# Nanobody design against a Caenorhabditis MSP domain-containing protein

The nanobody covers a patch of strands and neighbouring loops on an MSP domain-containing protein from Caenorhabditis. The surface mixes acidic side chains, lysines, a few hydrophobic residues and exposed backbone. All structures and changes in binding here come from computation, not measurement.

Target sequence: MGVELSLDPPVCPIQAMGGKSTHKMINHTDKIIAFKIKSSNNSNYSVNQIFGIIKVSETFTLVITRKPGKPQADKLVIQYVAIGEDVTDAKAVFATPNPTGVFDGETIIKLSAAE

Starting nanobody: QVQLVESGGGSVQAGGSLRLSCAASGNTLYISTYGWFRQAPGKEREGVAALRAHSGRTYYADSVKGRFTVSLDNAKNTVYLQMNSLKPEDTALYYCAAAENLPVSRRFLPGGYAYWGQGTQVTVSA

Structure prediction before any mutation:
């Protein structure tokens, strides 16, 4: 049974007035993974990197930035798939409508800037 | 809080088809995975299909592969289970379930799902 992708810390505390939050994205598997990050609110949220690859025993530093704006509940969706060692282009992996691999998943980060 | 309401159950003859619907309401923003489960009297609840809400990737138990299809209409927040070539063994109470985050290995395990409907009965006669 595979343990997949997690964030540390798992909570994004940024409020409506804006700010930055830093998280380690942790690959718990024995496979290399590719990821793609989508936001439900691109007007207020950005990330330091939309596509990436996390090798076995590596982490990726995700920085989430929010512009000041109206309080609103949103999400980031991190889609991920296992890839082979010869894959170097995460964007190409996700260019198909249904990327395939040994496993896949979605990690949702709550963006609950209610104040 | 997420509410799930199944519909579309009924009685059919073996070889027939049914389409189940699961309307999701409330705060569905953080749902990543929907699952269909079934439970026959005296048996454990078993997973039959699962769907990732954003990628659209689907998974099926071996007993239903090729016969059942799960799909999601994001605009309506409604999950469907198309059941074809039904057999008497498919007779069960069918449940829709939803999870916020779920490893693929737990897709058919009831304990991974936080939200459940009340179920819709499917009865397949020989």
């Amino acid at each position: 049974m595979g343990v997949e992708l997690s964030l540390d810390p798992p909570v994004c505390p940024i409020q409506a007035m804006g700010g930055k939050s830093t998280h380690k994205m942790i690959n718990h598997t024995d496979k290399i993974i590719a990821f793609k990050i989508k936001s439900s609110n691109n007007s207020n949220y950005s990330v330091n990197q939309i596509f990436g690859i996390i090798k076995v025993s590596e982490t990726f530093t995700l920085v989430i930035t929010r512009k000041p704006g109206k309080p609103q509940a949103d999400k980031l969706v991190i889609q991920y798939v296992a890839i082979g060692e010869d894959v170097t282009d995460a964007k190409a992996v996700f260019a198909t409508p249904n990327p395939t691999g040994v496993f896949d998943g979605e990690t949702i980060i709550k963006l609950s800037a209610a104040e | 809080q997420v509410q799930l309401v199944e519909s579309g159950g009924g009685s059919v003859q073996a070889g027939g088809s049914l389409r189940l619907s699961c309307a999701a309401s409330g705060n569905t923003l953080y749902i990543s995975t929907y699952g269909w489960f079934r439970q026959a009297p005296g048996k454990e609840r078993e997973g039959v299909a699962a769907l990732r809400a954003h990628s659209g990737r689907t998974y099926y138990a071996d007993s239903v592969k090729g016969r059942f299809t799960v799909s999601l209409d994001n605009a309506k927040n409604t999950v469907y289970l198309q059941m074809n070539s039904l057999k008497p063994e498919d007779t069960a109470l069918y449940y829709c379930a939803a999870a916020e985050n779920l490893p693929v290995s737990r897709r058919f395990l009831p304990g991974g799902y936080a939200y459940w409907g009340q179920g819709t009965q499917v009865t397949v006669s020989a």

Numbering is sequential along each chain and follows no antibody scheme. Mutations are always in the binder, and the starting nanobody is the first lead.

## Round 1: L29M

L29M is predicted to have essentially no effect on binding. Like leucine, methionine at this CDR1 position rests against target A73, D74 and K75 and hydrogen-bonds to K75 through its backbone. The lead is unchanged.

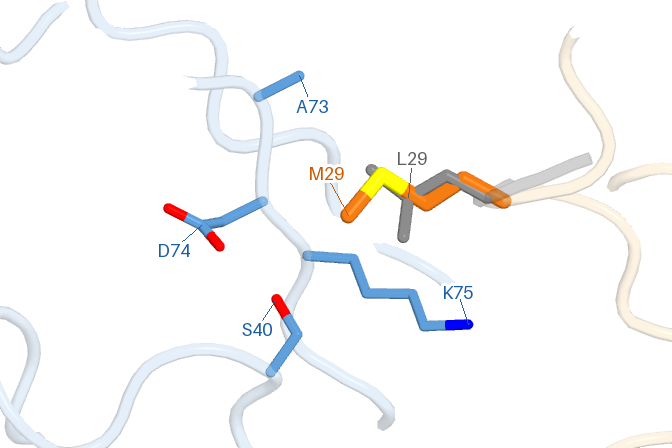
L29M near target A73, D74 and K75, with the old side chain gray, the new one orange and target residues blue. In every panel, a dashed line is a polar contact in that particular model; a bond that most other predictions lack is treated as absent in the text.

## Round 2: S32D/H54Y

With S32D/H54Y, predicted binding is down against the current lead. In CDR2, tyrosine reaches target K38 but loses the histidine's hydrogen bonds to target K75 and E106. In CDR1, D32 still touches target I108, placing a charge against a hydrophobic side chain. Either could be costly, and both are dropped.

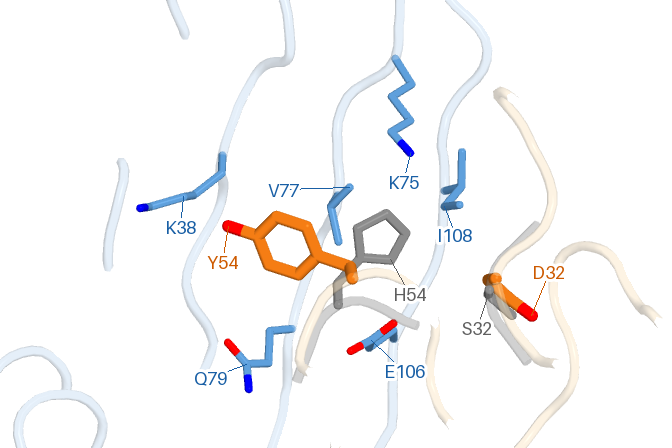
S32D/H54Y with target K38, K75, V77, E106 and I108.

## Round 3: V104N

It would seem that V104N leaves predicted affinity higher. This CDR3 residue keeps its backbone hydrogen bond to target E4 and its contact with target F103. The new amide also bonds to the backbone of target D104, which valine's side chain cannot do, and this probably explains the gain. V104N joins the lead.

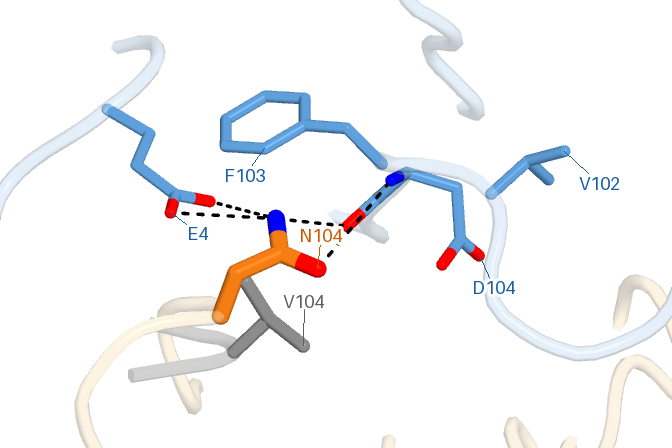
V104N with target E4, F103 and D104.

## Round 4: R57K

The predicted change in binding for R57K is a large decrease. The CDR2 arginine lies across target N98, V102 and D104, whereas lysine forms a salt bridge with D104 and leaves the other two. Binder R52 and H54 each lose a hydrogen bond as well. Arginine's broad, flat end appears to matter beyond its charge, and R57 stays.

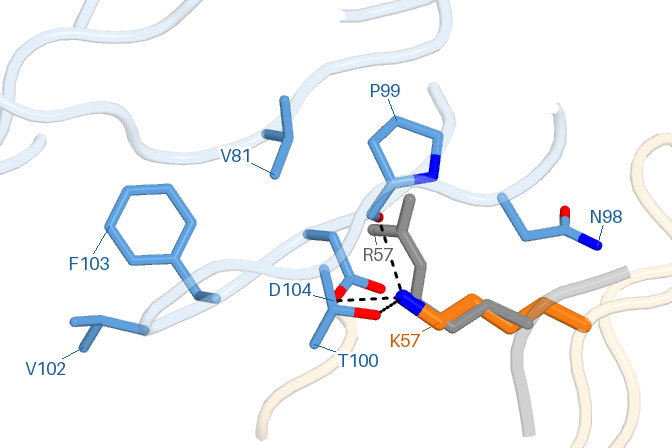
R57K with target N98, V102 and D104.

## Round 5: S32D/N104V

In terms of predicted binding, S32D/N104V is a large step backward from the current lead. The restored valine merely touches target D104, without the asparagine's bonds to target E4 and D104. Binder D32 again sits against target I108, and binder Y30 loses contact with that residue. Both mutations may contribute, and neither is kept.

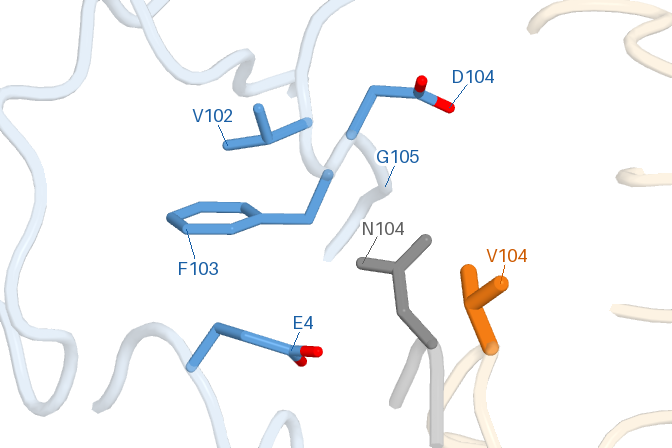
N104V with target E4, F103 and D104.

## Round 6: Y30I

Y30I is predicted to weaken binding sharply. The CDR1 tyrosine lies against target K75, I108 and K110 and hydrogen-bonds to the backbone of target D74. With isoleucine, the complex cannot be modelled reliably, so its contacts are unknown. A short, branched side chain presumably cannot replace the ring, and Y30 stays.

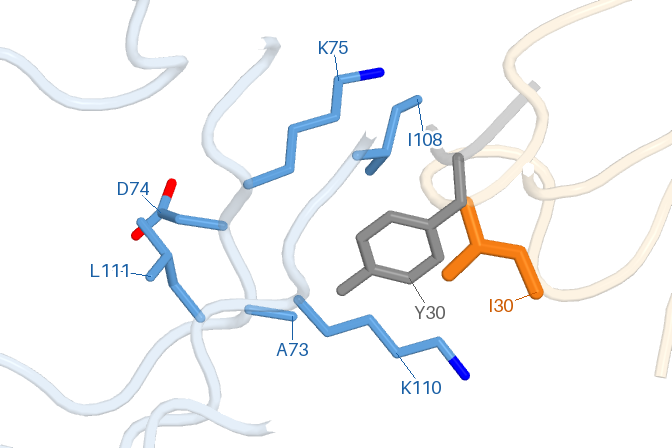
Y30I with target D74, K75, I108 and K110.

## Round 7: R106F

With R106F, predicted binding is about level with the current lead. The CDR3 arginine only grazes target M1 and G2, and phenylalanine only grazes G2. Little is lost or gained, so the lead stands.

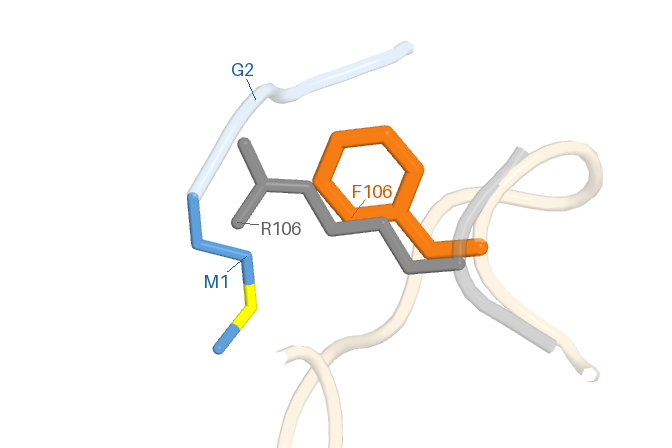
R106F with target M1 and G2.

## Round 8: L29W/S55Y

L29W/S55Y appears to leave predicted affinity much lower. Tryptophan keeps the contact with target K75 but trades target A73 and D74 for S40. In CDR2, tyrosine spreads over target K38, V77 and Q79 while losing the serine's side-chain hydrogen bond to target E106. The extra bulk may fit poorly at either site, and the pair is discarded.

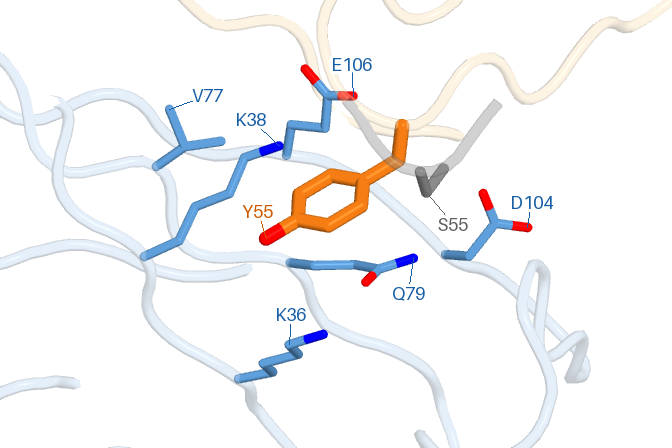
S55Y with target K38, V77, Q79 and E106.

## Round 9: A53L/S55D

For A53L/S55D, the computed change in binding is a steep drop. In CDR2, alanine only brushes target E106, and leucine finds no lasting contact. Aspartate loses the serine's hydrogen bonds to E106 and just skims target N98. Repulsion from the acidic target E106 and D104 is plausible, though the leucine may share the blame. Neither is kept.

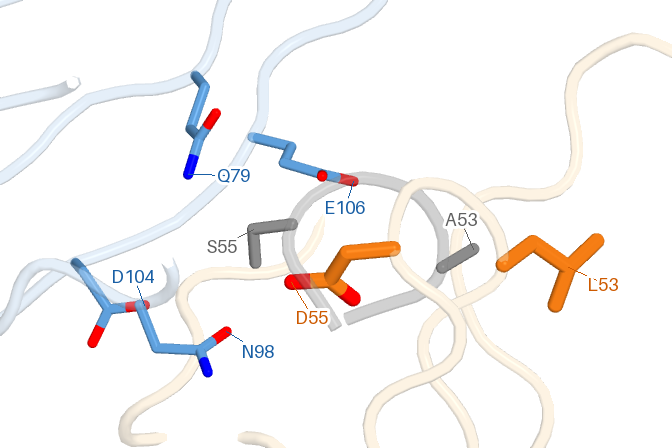
A53L/S55D with target N98, D104 and E106.

## Round 10: R52T/Y59S

For predicted binding, R52T/Y59S is a major setback relative to the current lead. Both CDR2 residues normally hold target D104, R52 by a salt bridge and a bond to its backbone, and Y59 by a hydrogen bond. Threonine touches only target E106, and serine makes no stable contact. The shorter side chains seem unable to reach D104, and the lead stands.

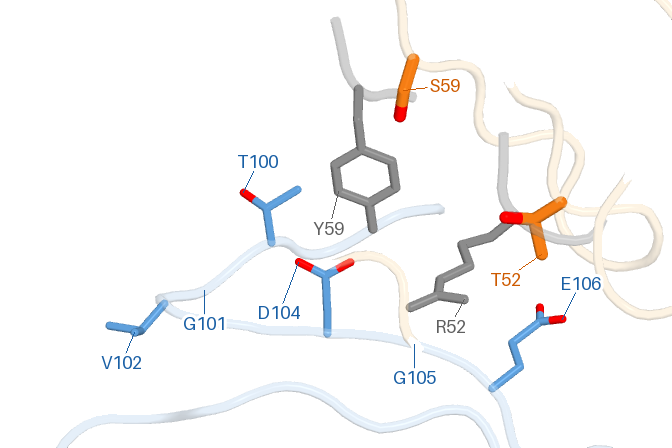
R52T/Y59S with target G101, D104 and E106.

## Round 11: R106Y

R106Y is predicted to improve binding. Tyrosine settles against target M1, which arginine hardly reached, and binder P103 now contacts M1 too. Since phenylalanine gave no gain, the hydroxyl may matter, although the contacts do not show how. R106Y joins the lead.

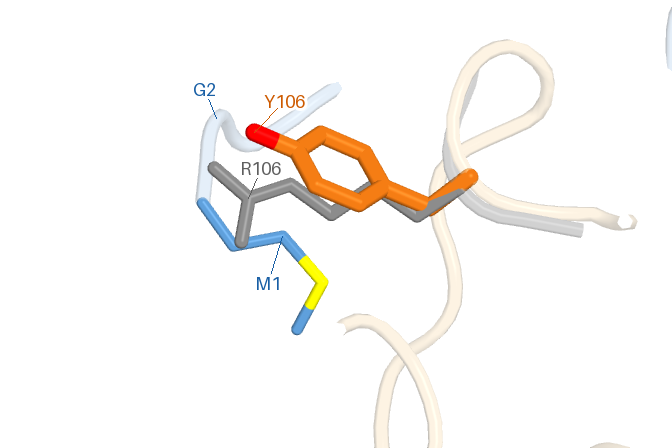
R106Y with target M1 and G2.

## Round 12: L29M/S32T

With L29M/S32T, predicted binding is up on the current lead. Methionine keeps target D74 and K75 but leaves A73, while threonine adds target E106 to the serine's contact with I108. The gain comes despite binder Y30 and S55 each losing a hydrogen bond. L29M alone was neutral earlier, which points toward threonine's extra methyl group, but S32T is untested by itself. Both are carried forward.

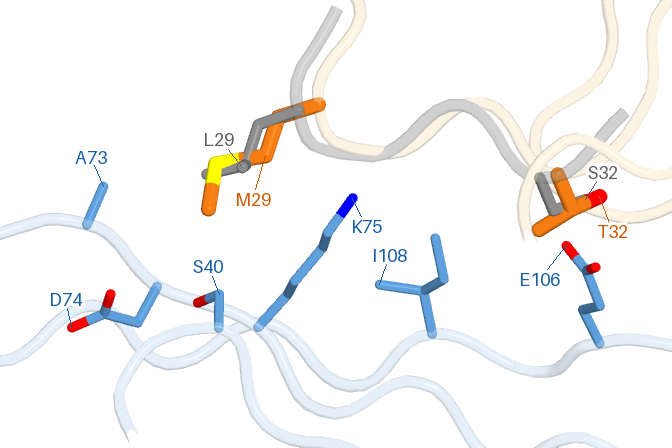
L29M/S32T with target D74, K75, E106 and I108.

## Round 13: R52H

R52H seems to leave predicted affinity far lower. Histidine touches target G105 and E106 but loses the arginine's salt bridge and hydrogen bond with target D104. As with threonine here, a shorter and largely uncharged residue lets go of that aspartate, which likely explains the loss. R52 stays.

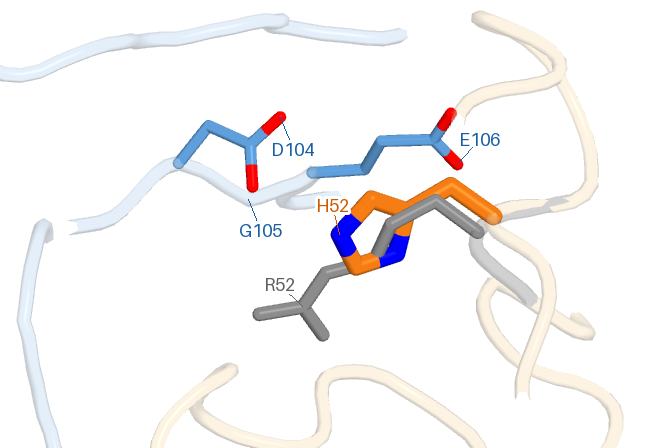
R52H with target D104, G105 and E106.

## Round 14: S55T

The predicted effect of S55T on binding is a large decrease. Threonine keeps the backbone bond to target E106, adds a side-chain bond to it and touches target Q79, so local contacts do not explain the result. In CDR3, binder N104 loses hydrogen bonds to target E4 and D104, suggesting that the added branch shifts the nanobody's seating. S55 stays.

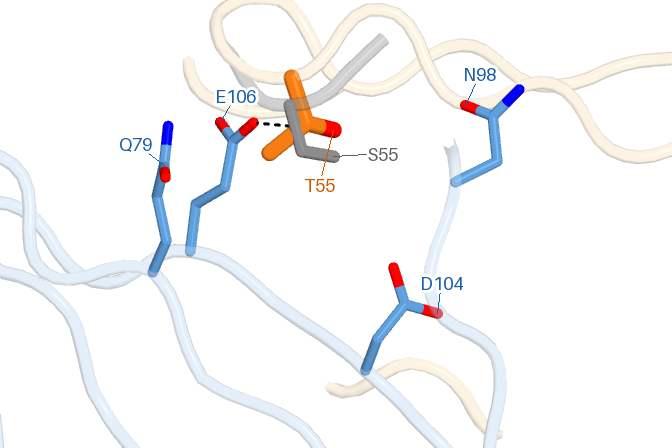
S55T with target Q79 and E106.

## Round 15: G112V

In terms of predicted binding, G112V is a step back from the current lead. Valine in CDR3 presses on target M1, which glycine scarcely meets. However, binder P103 loses M1, and binder N104 loses side-chain contact with target E4. Valine may crowd the loop or restrict its backbone, and it is not kept.

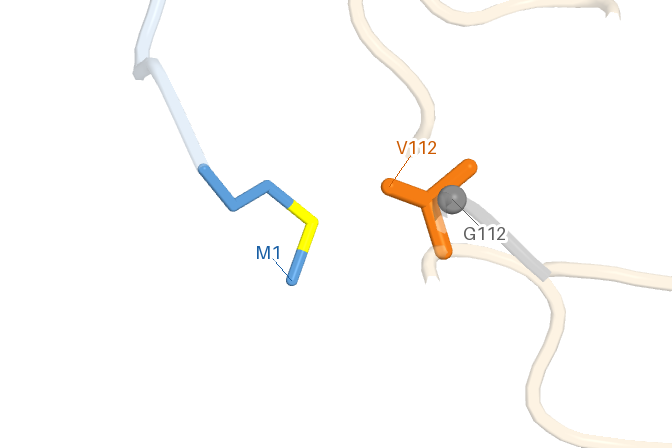
G112V with target M1.

## Final design

The best design carries L29M/S32T/V104N/R106Y. Its interface is modelled with confidence, and it is predicted to bind far better than the starting nanobody.

Final sequence: QVQLVESGGGSVQAGGSLRLSCAASGNTMYITTYGWFRQAPGKEREGVAALRAHSGRTYYADSVKGRFTVSLDNAKNTVYLQMNSLKPEDTALYYCAAAENLPNSYRFLPGGYAYWGQGTQVTVSA

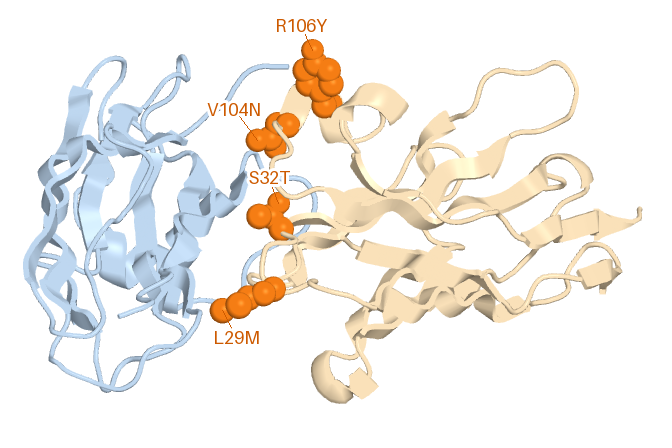
The final complex, with the target pale blue, the binder pale orange and side chains that differ from the start as orange spheres.

## What the target wants from a binder

The predictions favor long, polar CDR2 side chains around target D104: arginine at binder positions 52 and 57, supported by Y59. Beside target E106, they favor keeping binder H54 and the small, unbranched S55.

In CDR1, they favor tyrosine at 30 across target K75, I108 and K110, leucine or methionine at 29, and a small neutral residue such as threonine at 32. In CDR3, they favor asparagine at 104 for hydrogen bonding, tyrosine at 106 against target M1, and glycine at 112.

They disfavor replacing either CDR2 arginine, even with lysine at 57, and adding bulk at 55 or 112. Aspartate at 32 or 55 also looks unfavorable, though it appears only in paired mutations. An extra local contact is no guarantee of better predicted binding when contacts elsewhere are lost.